Student: A tyrosine on one of the target's strands stands out at this site, where its ring can offer both a greasy face and a hydrogen bond. The target is an ABM domain-containing protein from leotiomyceta, or possibly one domain of it: MSVEPYIILAIISPKLEKFDEVFGLLDGLIKGVKDKEPDCELFQAHREVNLQSGPEEIFMIERFKDIEAVVFHQKNPAFLAFGEAVTKGNLLTKPLFIKVIQPVKGFARA

The starting design is an 81-residue minibinder: SEERRERRREAIRELAEMYRESRRAYRAVAAAAGSSSSSSSDDNNNDERLLQLLHQKLVLLQQLVFFLNSEERELFERFLR

This is the structural model for those sequences.
């Protein structure tokens, strides 16, 4: 049986001199998801409050209603454009870190 | 509902199509890289970067497949063939 919802945890690791460029590209991505993906329930970029070490990274927390929503996201032109921009520009120090996770304990207030 | 089941079936078909396309692309880039032993360092870095990105795509798609139930996974395999 499929387990829903789907949470995607991603870490984006920009090159030091490319952070502002990558951070700016997220605006287009977030807008495209918000405008075109009604089944994406949460799509947020986070910055560390206290940078521990190394270049600053960006933490994405994304929540999709079900697998249909995740598959749809993979085909969104805004998502594809973001991937193309970071690839062609060689903007990252390492590949995206991505985990597909689901809630198993805890709560969320309404 | 019947509409929800059809949407899920379609999503599984699309997942398989994306996987097949990414695997084909990965193999093509890997074959091209392996046949050129005297490529410049810039060409090698581009090929390596592209291989890393295609590998990452395949890993993500495999993670999505792991969340399918047994019937849905069998359907994925049929569409993948």
């Amino acid at each position: 049986m499929s387990v829903e919802p789907y949470i995607i945890l991603a870490i984006i690791s920009p090159k030091l001199e490319k952070f502002d460029e990558v951070f700016g590209l997220l605006d287009g991505l977030i807008k495209g998801v918000k405008d075109k993906e009604p089944d994406c329930e949460l799509f947020q970029a986070h910055r560390e409050v206290n940078l521990q070490s190394g270049p600053e990274e960006i933490f994405m927390i994304e929540r999709f209603k079900d697998i249909e929503a995740v598959v749809f996201h993979q085909k969104n032109p805004a998502f594809l454009a973001f991937g193309e921009a970071v690839t062609k520009g060689n903007l990252l120090t390492k590949p995206l870190f991505i985990k597909v996770i689901q809630p198993v304990k805890g709560f969320a207030r309404a | 509902s019947e509409e929800r089941r059809e949407r899920r079936r379609e999503a599984i078909r699309e997942l398989a199509e994306m996987y097949r396309e990414s695997r084909r692309a990965y193999r093509a880039v890997a074959a091209a890289a392996g046949s050129s032993s005297s490529s410049s360092s810039d060409d090698n870095n581009n090929d390596e970067r592209l291989l890393q990105l295609l590998h990452q795509k395949l890993v993500l798609l495999q993670q999505l497949v792991f969340f399918l139930n047994s019937e849905e996974r069998e359907l994925f395999e049929r569409f993948l063939r």

How do they meet?

Tutor: The binder's first helix lies against the target helix bearing Glu68, Val71 and Lys75. Its second reaches that tyrosine, Tyr6, along with the target's Pro95, Leu96 and Val100. All the structures and binding outcomes here come from computation, and none from measurement.

Student: What does Gln56 to Leu do in the binder's second helix?

Tutor: The mutant is predicted to bind far worse. Gln56 rests against the target's Pro95 and Leu96 and hydrogen-bonds to the Leu96 backbone. Leucine cannot make that bond, a likely reason the mutant has no reliable placement on the target.

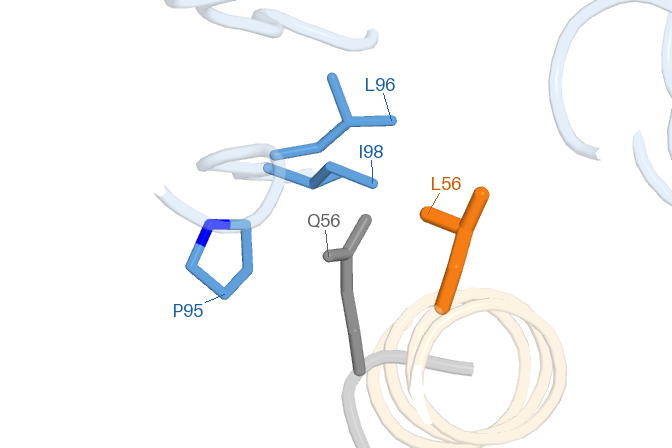
Gln56 to Leu near target Pro95, Leu96 and Ile98, with the old side chain gray, the new one orange and target residues blue. The close-ups each come from a single predicted structure, whose polar contacts are dashed; some don't hold up in repeat predictions, and the text doesn't count them.

Student: And Asn69 to Asp, in the loop after that helix?

Tutor: The predicted effect is neutral. Asparagine leans on the target's Met1, while aspartate only grazes it, so that contact seems to matter little. We keep the starting design.

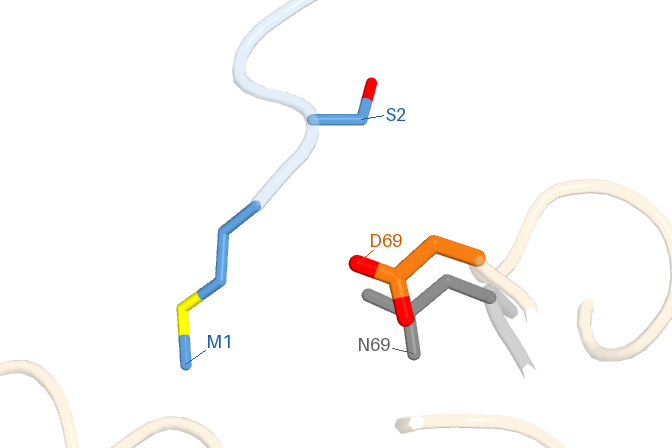
Asn69 to Asp beside target Met1 and Ser2.

Student: What about Leu60 to Ser, in the second helix?

Tutor: It is predicted to destabilize the complex. Leu60 only brushes the target's Gln74, Ile98 and Val100, yet with serine the binding arrangement becomes uncertain. A small polar side chain may leave that largely greasy patch uncovered.

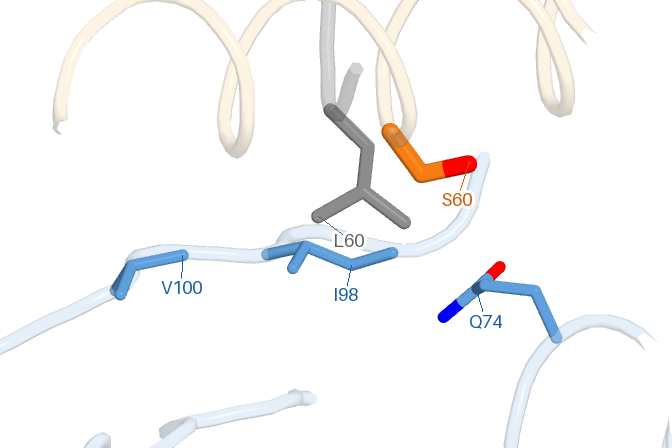
Leu60 to Ser near target Gln74, Ile98 and Val100.

Student: How does Leu68 to Gln fare, just past that helix?

Tutor: The predicted effect is negative. The leucine has only a glancing contact with the target's Ile67, and the mutant cannot be positioned with confidence. Nonpolar character may help here, but so faint a contact explains little.

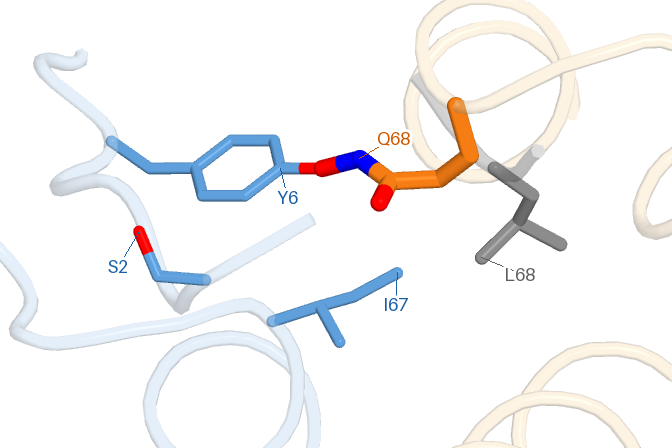
Leu68 to Gln near target Ser2, Tyr6 and Ile67.

Student: Suppose we change Ser38 to Asp, in the loop between the helices?

Tutor: Predicted binding is essentially unchanged. Neither residue keeps a lasting contact with the target, so the added charge presumably stays in solvent.

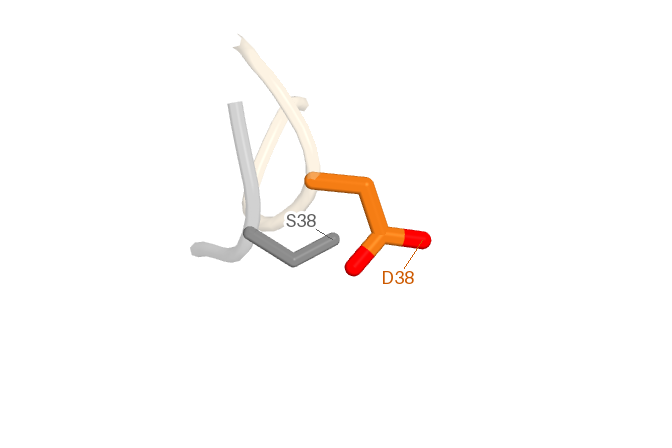
Ser38 to Asp, with the old binder laid onto the new pose and no target residue close enough to draw.

Student: What happens with Arg7 to Gln, Ala11 to Ser, Leu53 to Phe and Leu60 to Arg together?

Tutor: The predicted effect is strongly negative. Originally, Arg7 skims the target's Glu68, Ala11 nestles against its Glu68 and Val71, and Leu53 meets its Thr87. The mutant has no dependable pose. Putting a charge at binder position 60, near the target's Ile98 and Val100, could be costly, but no single edit can be blamed.

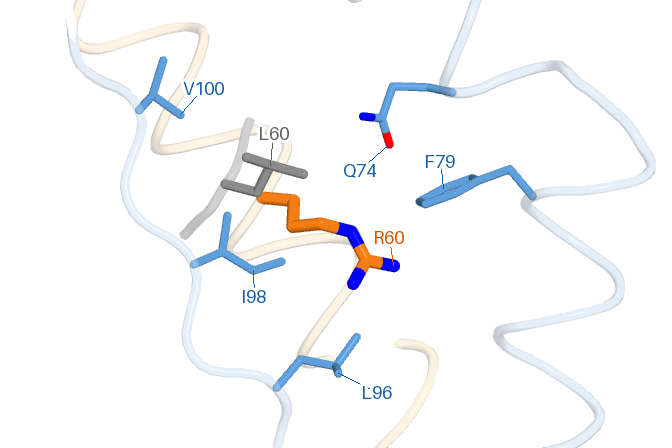
Leu60 to Arg near target Gln74, Phe79, Leu96, Ile98 and Val100.

Student: And Met18 to Ala, in the first helix?

Tutor: That is predicted to destabilize the complex greatly. Methionine reaches across to the target's Val71 and Gln74. Alanine is probably too short to cover them, and no clear binding mode emerges.

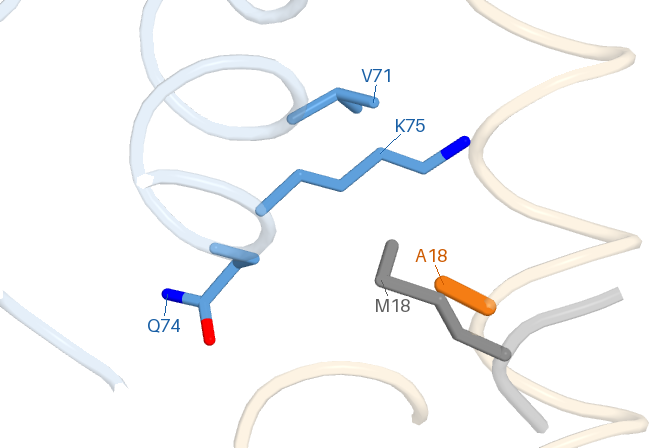
Met18 to Ala near target Val71, Gln74 and Lys75.

Student: What about Ala11 to Lys, on the same helix?

Tutor: This mutant is predicted to bind much worse. Ala11 sits close against the target's Glu68 and Val71. Lysine might in principle pair with the glutamate, but the pose becomes unreliable, suggesting too little room between the helices.

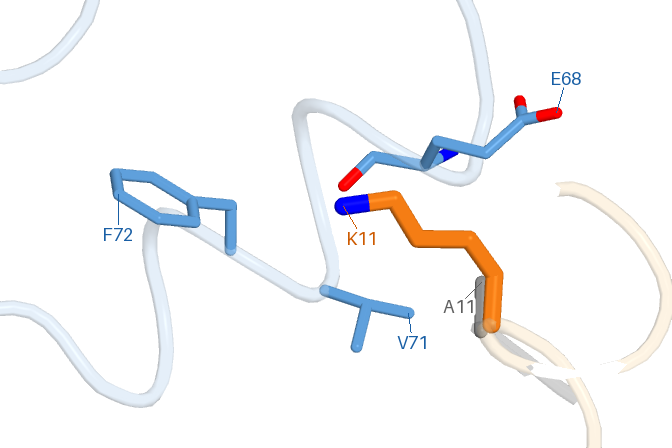
Ala11 to Lys near target Glu68, Val71 and Phe72, with the mutant laid onto the earlier design's pose.

Student: How about combining Leu15 to Phe, Leu53 to Thr, Gln63 to Met and Leu64 to Met?

Tutor: The predicted effect is large and negative. Before the edits, Leu15 meets the target's Val71, Leu53 its Thr87, Gln63 its Val100, and Leu64 its Tyr6, Val70 and Val100. Afterwards no trustworthy arrangement appears. Reshaping so much of the contact surface may spoil the fit, though the edits cannot be separated.

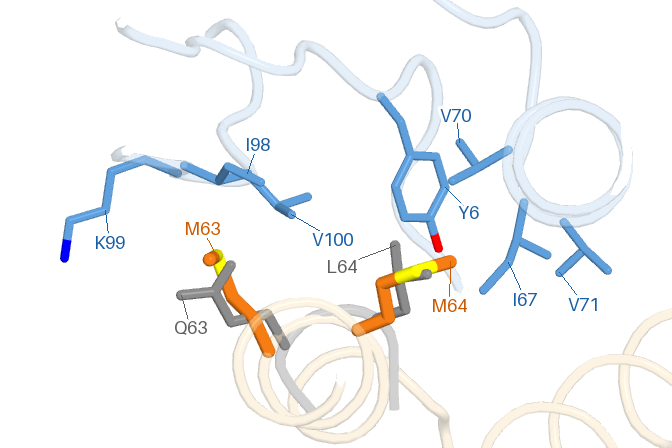
Leu64 to Met and Gln63 to Met near target Tyr6, Ile67, Val70, Val71 and Val100, with the mutant laid onto the earlier design's pose.

Student: What does Gln56 to Val do?

Tutor: It is predicted to bind worse, with an uncertain pose. Like leucine, valine has no side-chain group to bond with the target's Leu96 backbone. Both results suggest that greasy contact cannot replace this hydrogen bond.

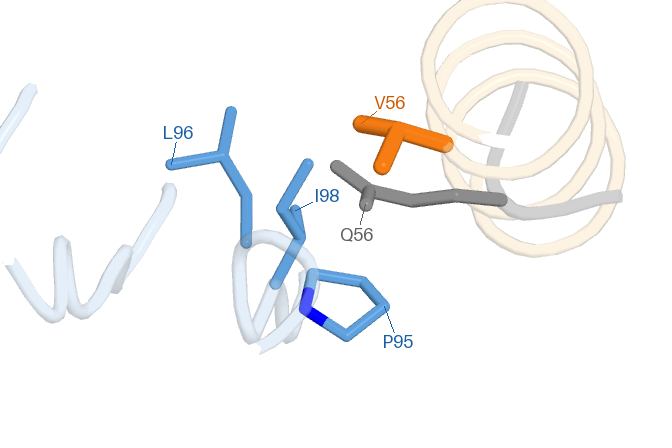
Gln56 to Val near target Pro95, Leu96 and Ile98.

Student: And Phe67 to Lys, at the end of the second helix?

Tutor: It is predicted to stabilize the complex greatly. Phenylalanine lies against the target's Tyr6, Val100 and Gln102. Lysine keeps the Tyr6 contact, forms a salt bridge with the target's Glu4 and hydrogen-bonds to its Pro5 backbone. A long chain with a charged tip seems to suit this border between greasy and acidic surface. The backbone of binder Leu64 also gains a hydrogen bond to target Tyr6, although binder Glu14 loses its salt bridge to target Lys75. This becomes the best design so far, and the next edits build on it.

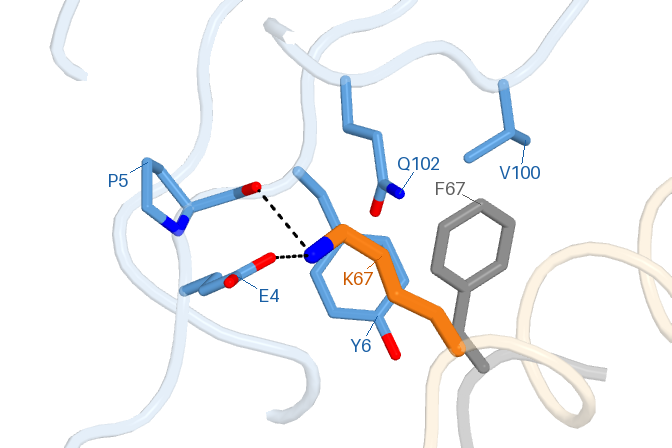
Phe67 to Lys near target Glu4, Pro5, Tyr6, Val100 and Gln102.

Student: On that design, what about Leu60 to Tyr?

Tutor: The predicted effect is about neutral. Tyrosine makes fuller contact with the target's Ile8, Gln74, Ile98 and Val100 and hydrogen-bonds to Gln74, but binder Lys67 loses its bond to the target's Pro5 backbone. Added contacts need not mean a net gain, and leucine stays.

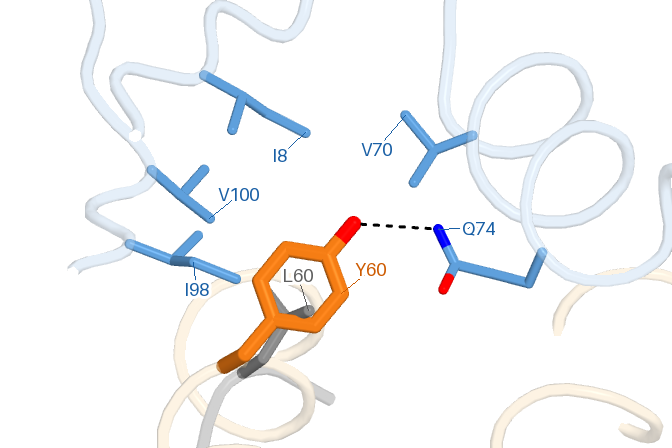
Leu60 to Tyr near target Ile8, Val70, Gln74, Ile98 and Val100.

Student: And Lys57 to Arg, in the second helix?

Tutor: The mutant is predicted to bind worse. Lysine grazes the target's Gln74, and arginine merely grazes Gln74 and Leu80. Elsewhere, binder Lys67 loses target Glu4, the binder's Leu64 backbone loses target Tyr6, and binder Glu14 leaves target Val71. Those losses may account for the drop, though the local contacts do not explain them.

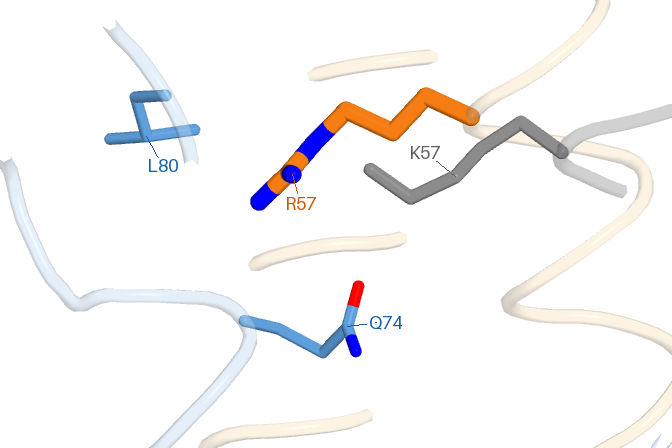
Lys57 to Arg near target Gln74 and Leu80.

Student: What if Arg8 to Lys, Asn46 to Tyr, Leu53 to Ala and Lys57 to Arg come together?

Tutor: The predicted effect is positive. In the first helix, Lys8 keeps arginine's contact with the target's Ile67 but gives up the salt bridge to its Glu68. In the second, Tyr46 lies against the target's Thr87 and Lys88, where asparagine made no lasting contact, while Ala53 largely withdraws from Thr87. Arg57 now hydrogen-bonds to the target's Gln74. Binder Glu14 also regains target Lys75, and binder Arg49 bonds to the target's Thr87 backbone.

No one edit earns the credit, and Arg57 alone was unfavorable, so context appears to matter. All four pass into the best design so far.

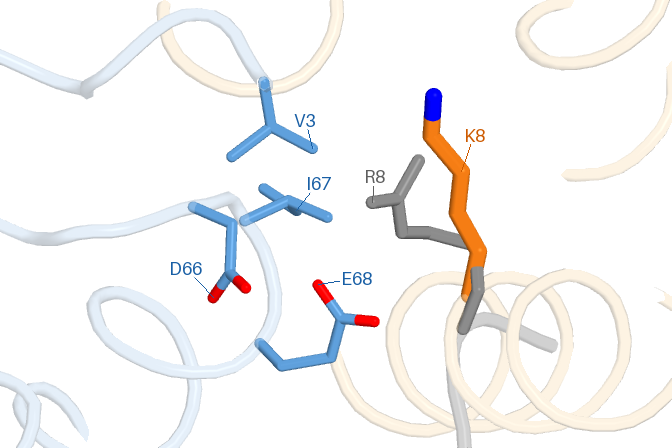
Arg8 to Lys near target Val3, Asp66, Ile67 and Glu68.

Student: From there, how about Tyr46 to Val, Leu50 to Tyr, Leu64 to Trp and Leu68 to Tyr?

Tutor: Together they are predicted to destabilize the complex severely, leaving no credible pose. The edits remove the ring lying on the target's Thr87 and Lys88, and enlarge leucines that skim its Thr87 and Tyr6. Tryptophan may also crowd the spot where Leu64 meets the target's Tyr6, Val70 and Val100. Any of these could contribute.

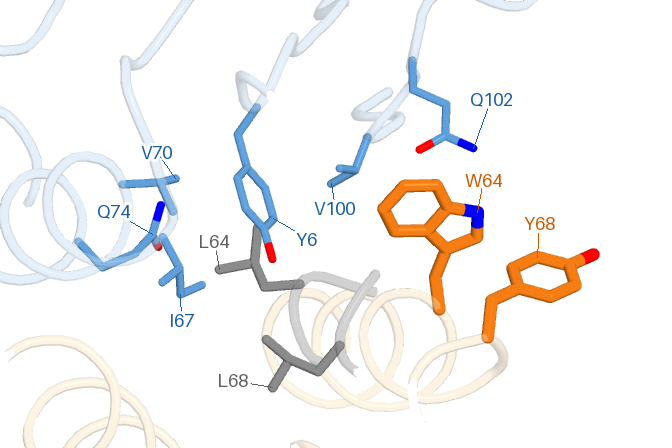
Leu64 to Trp and Leu68 to Tyr near target Tyr6, Ile67, Val70, Gln74 and Val100, with the mutant laid onto the earlier design's pose.

Student: What does Arg4 to Lys do, early in the first helix?

Tutor: It is predicted to bind about as well. Arginine just brushes the target's Val3 and Glu68, whereas lysine forms salt bridges with its Glu4 and Asp66. However, the binder's Leu64 backbone loses its bond to target Tyr6, perhaps cancelling the gain. Arginine stays.

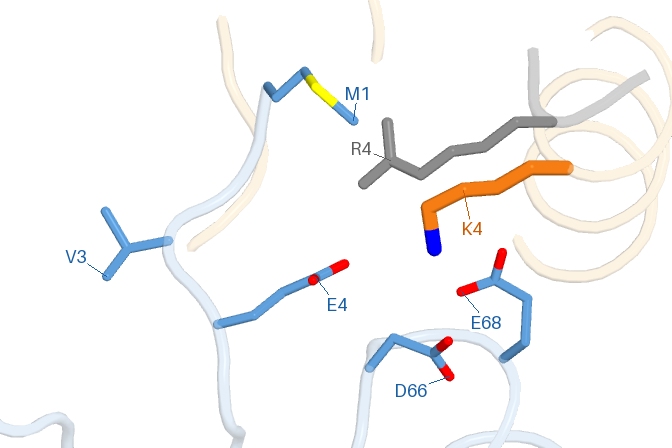
Arg4 to Lys near target Met1, Val3, Glu4, Asp66 and Glu68.

Student: And Leu64 to Ile?

Tutor: This mutant is predicted to bind better, and the edit is kept. Isoleucine retains the backbone bond to the target's Tyr6 and the contacts with Tyr6 and Val70, while trading Val100 for Ile67 and Gln74. Its earlier branching may fit better against the target helix. Binder Arg7 gains a salt bridge to target Glu68, binder Leu68 settles against target Ile67, and binder Arg57 shifts its bond to the target's Gln74 backbone.

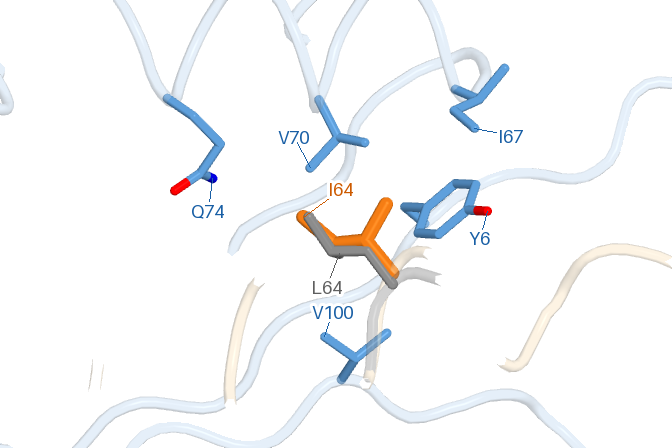
Leu64 to Ile near target Tyr6, Ile67, Val70, Gln74 and Val100.

Student: Which design is best overall?

Tutor: That last mutant, which carries Lys8, Tyr46, Ala53, Arg57, Ile64 and Lys67. It has a confidently modelled interface and is predicted to bind far better than the start. Its sequence is: SEERRERKREAIRELAEMYRESRRAYRAVAAAAGSSSSSSSDDNNYDERLLQALHQRLVLLQQIVFKLNSEERELFERFLR

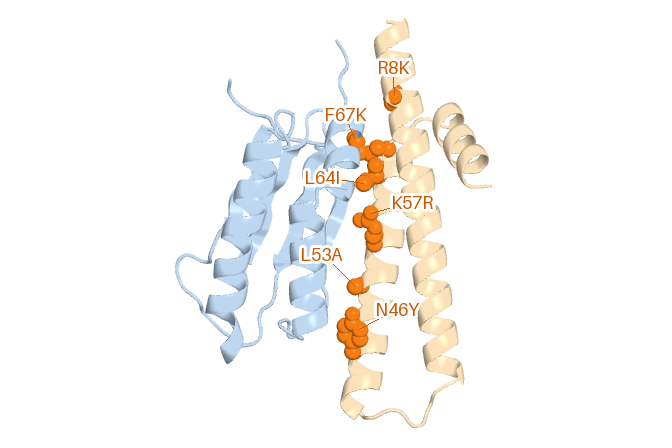
The whole final complex, with the target pale blue, the binder pale orange and side chains that differ from the start as orange spheres.

Student: So what does this target want from a binder?

Tutor: Around the target's Tyr6, the predictions favor isoleucine at binder position 64, lysine at 67 to reach the target's Glu4, and leucine at 68. They favor glutamine at binder 56, bonding to the target's Leu96 backbone, and a sizeable, largely nonpolar residue at 60, over the target's Ile98. Against the target helix, they favor a small alanine at binder 11 and a long methionine at 18. Binder Tyr46 and Arg57 have support only as part of a combination.

The predictions argue against a purely greasy side chain at binder 56, a long charged one at 11, shrinking 18 or 60, and glutamine at 68. Changing several contact residues at once is usually unfavorable here, and a new salt bridge or hydrogen bond may bring nothing if another is lost.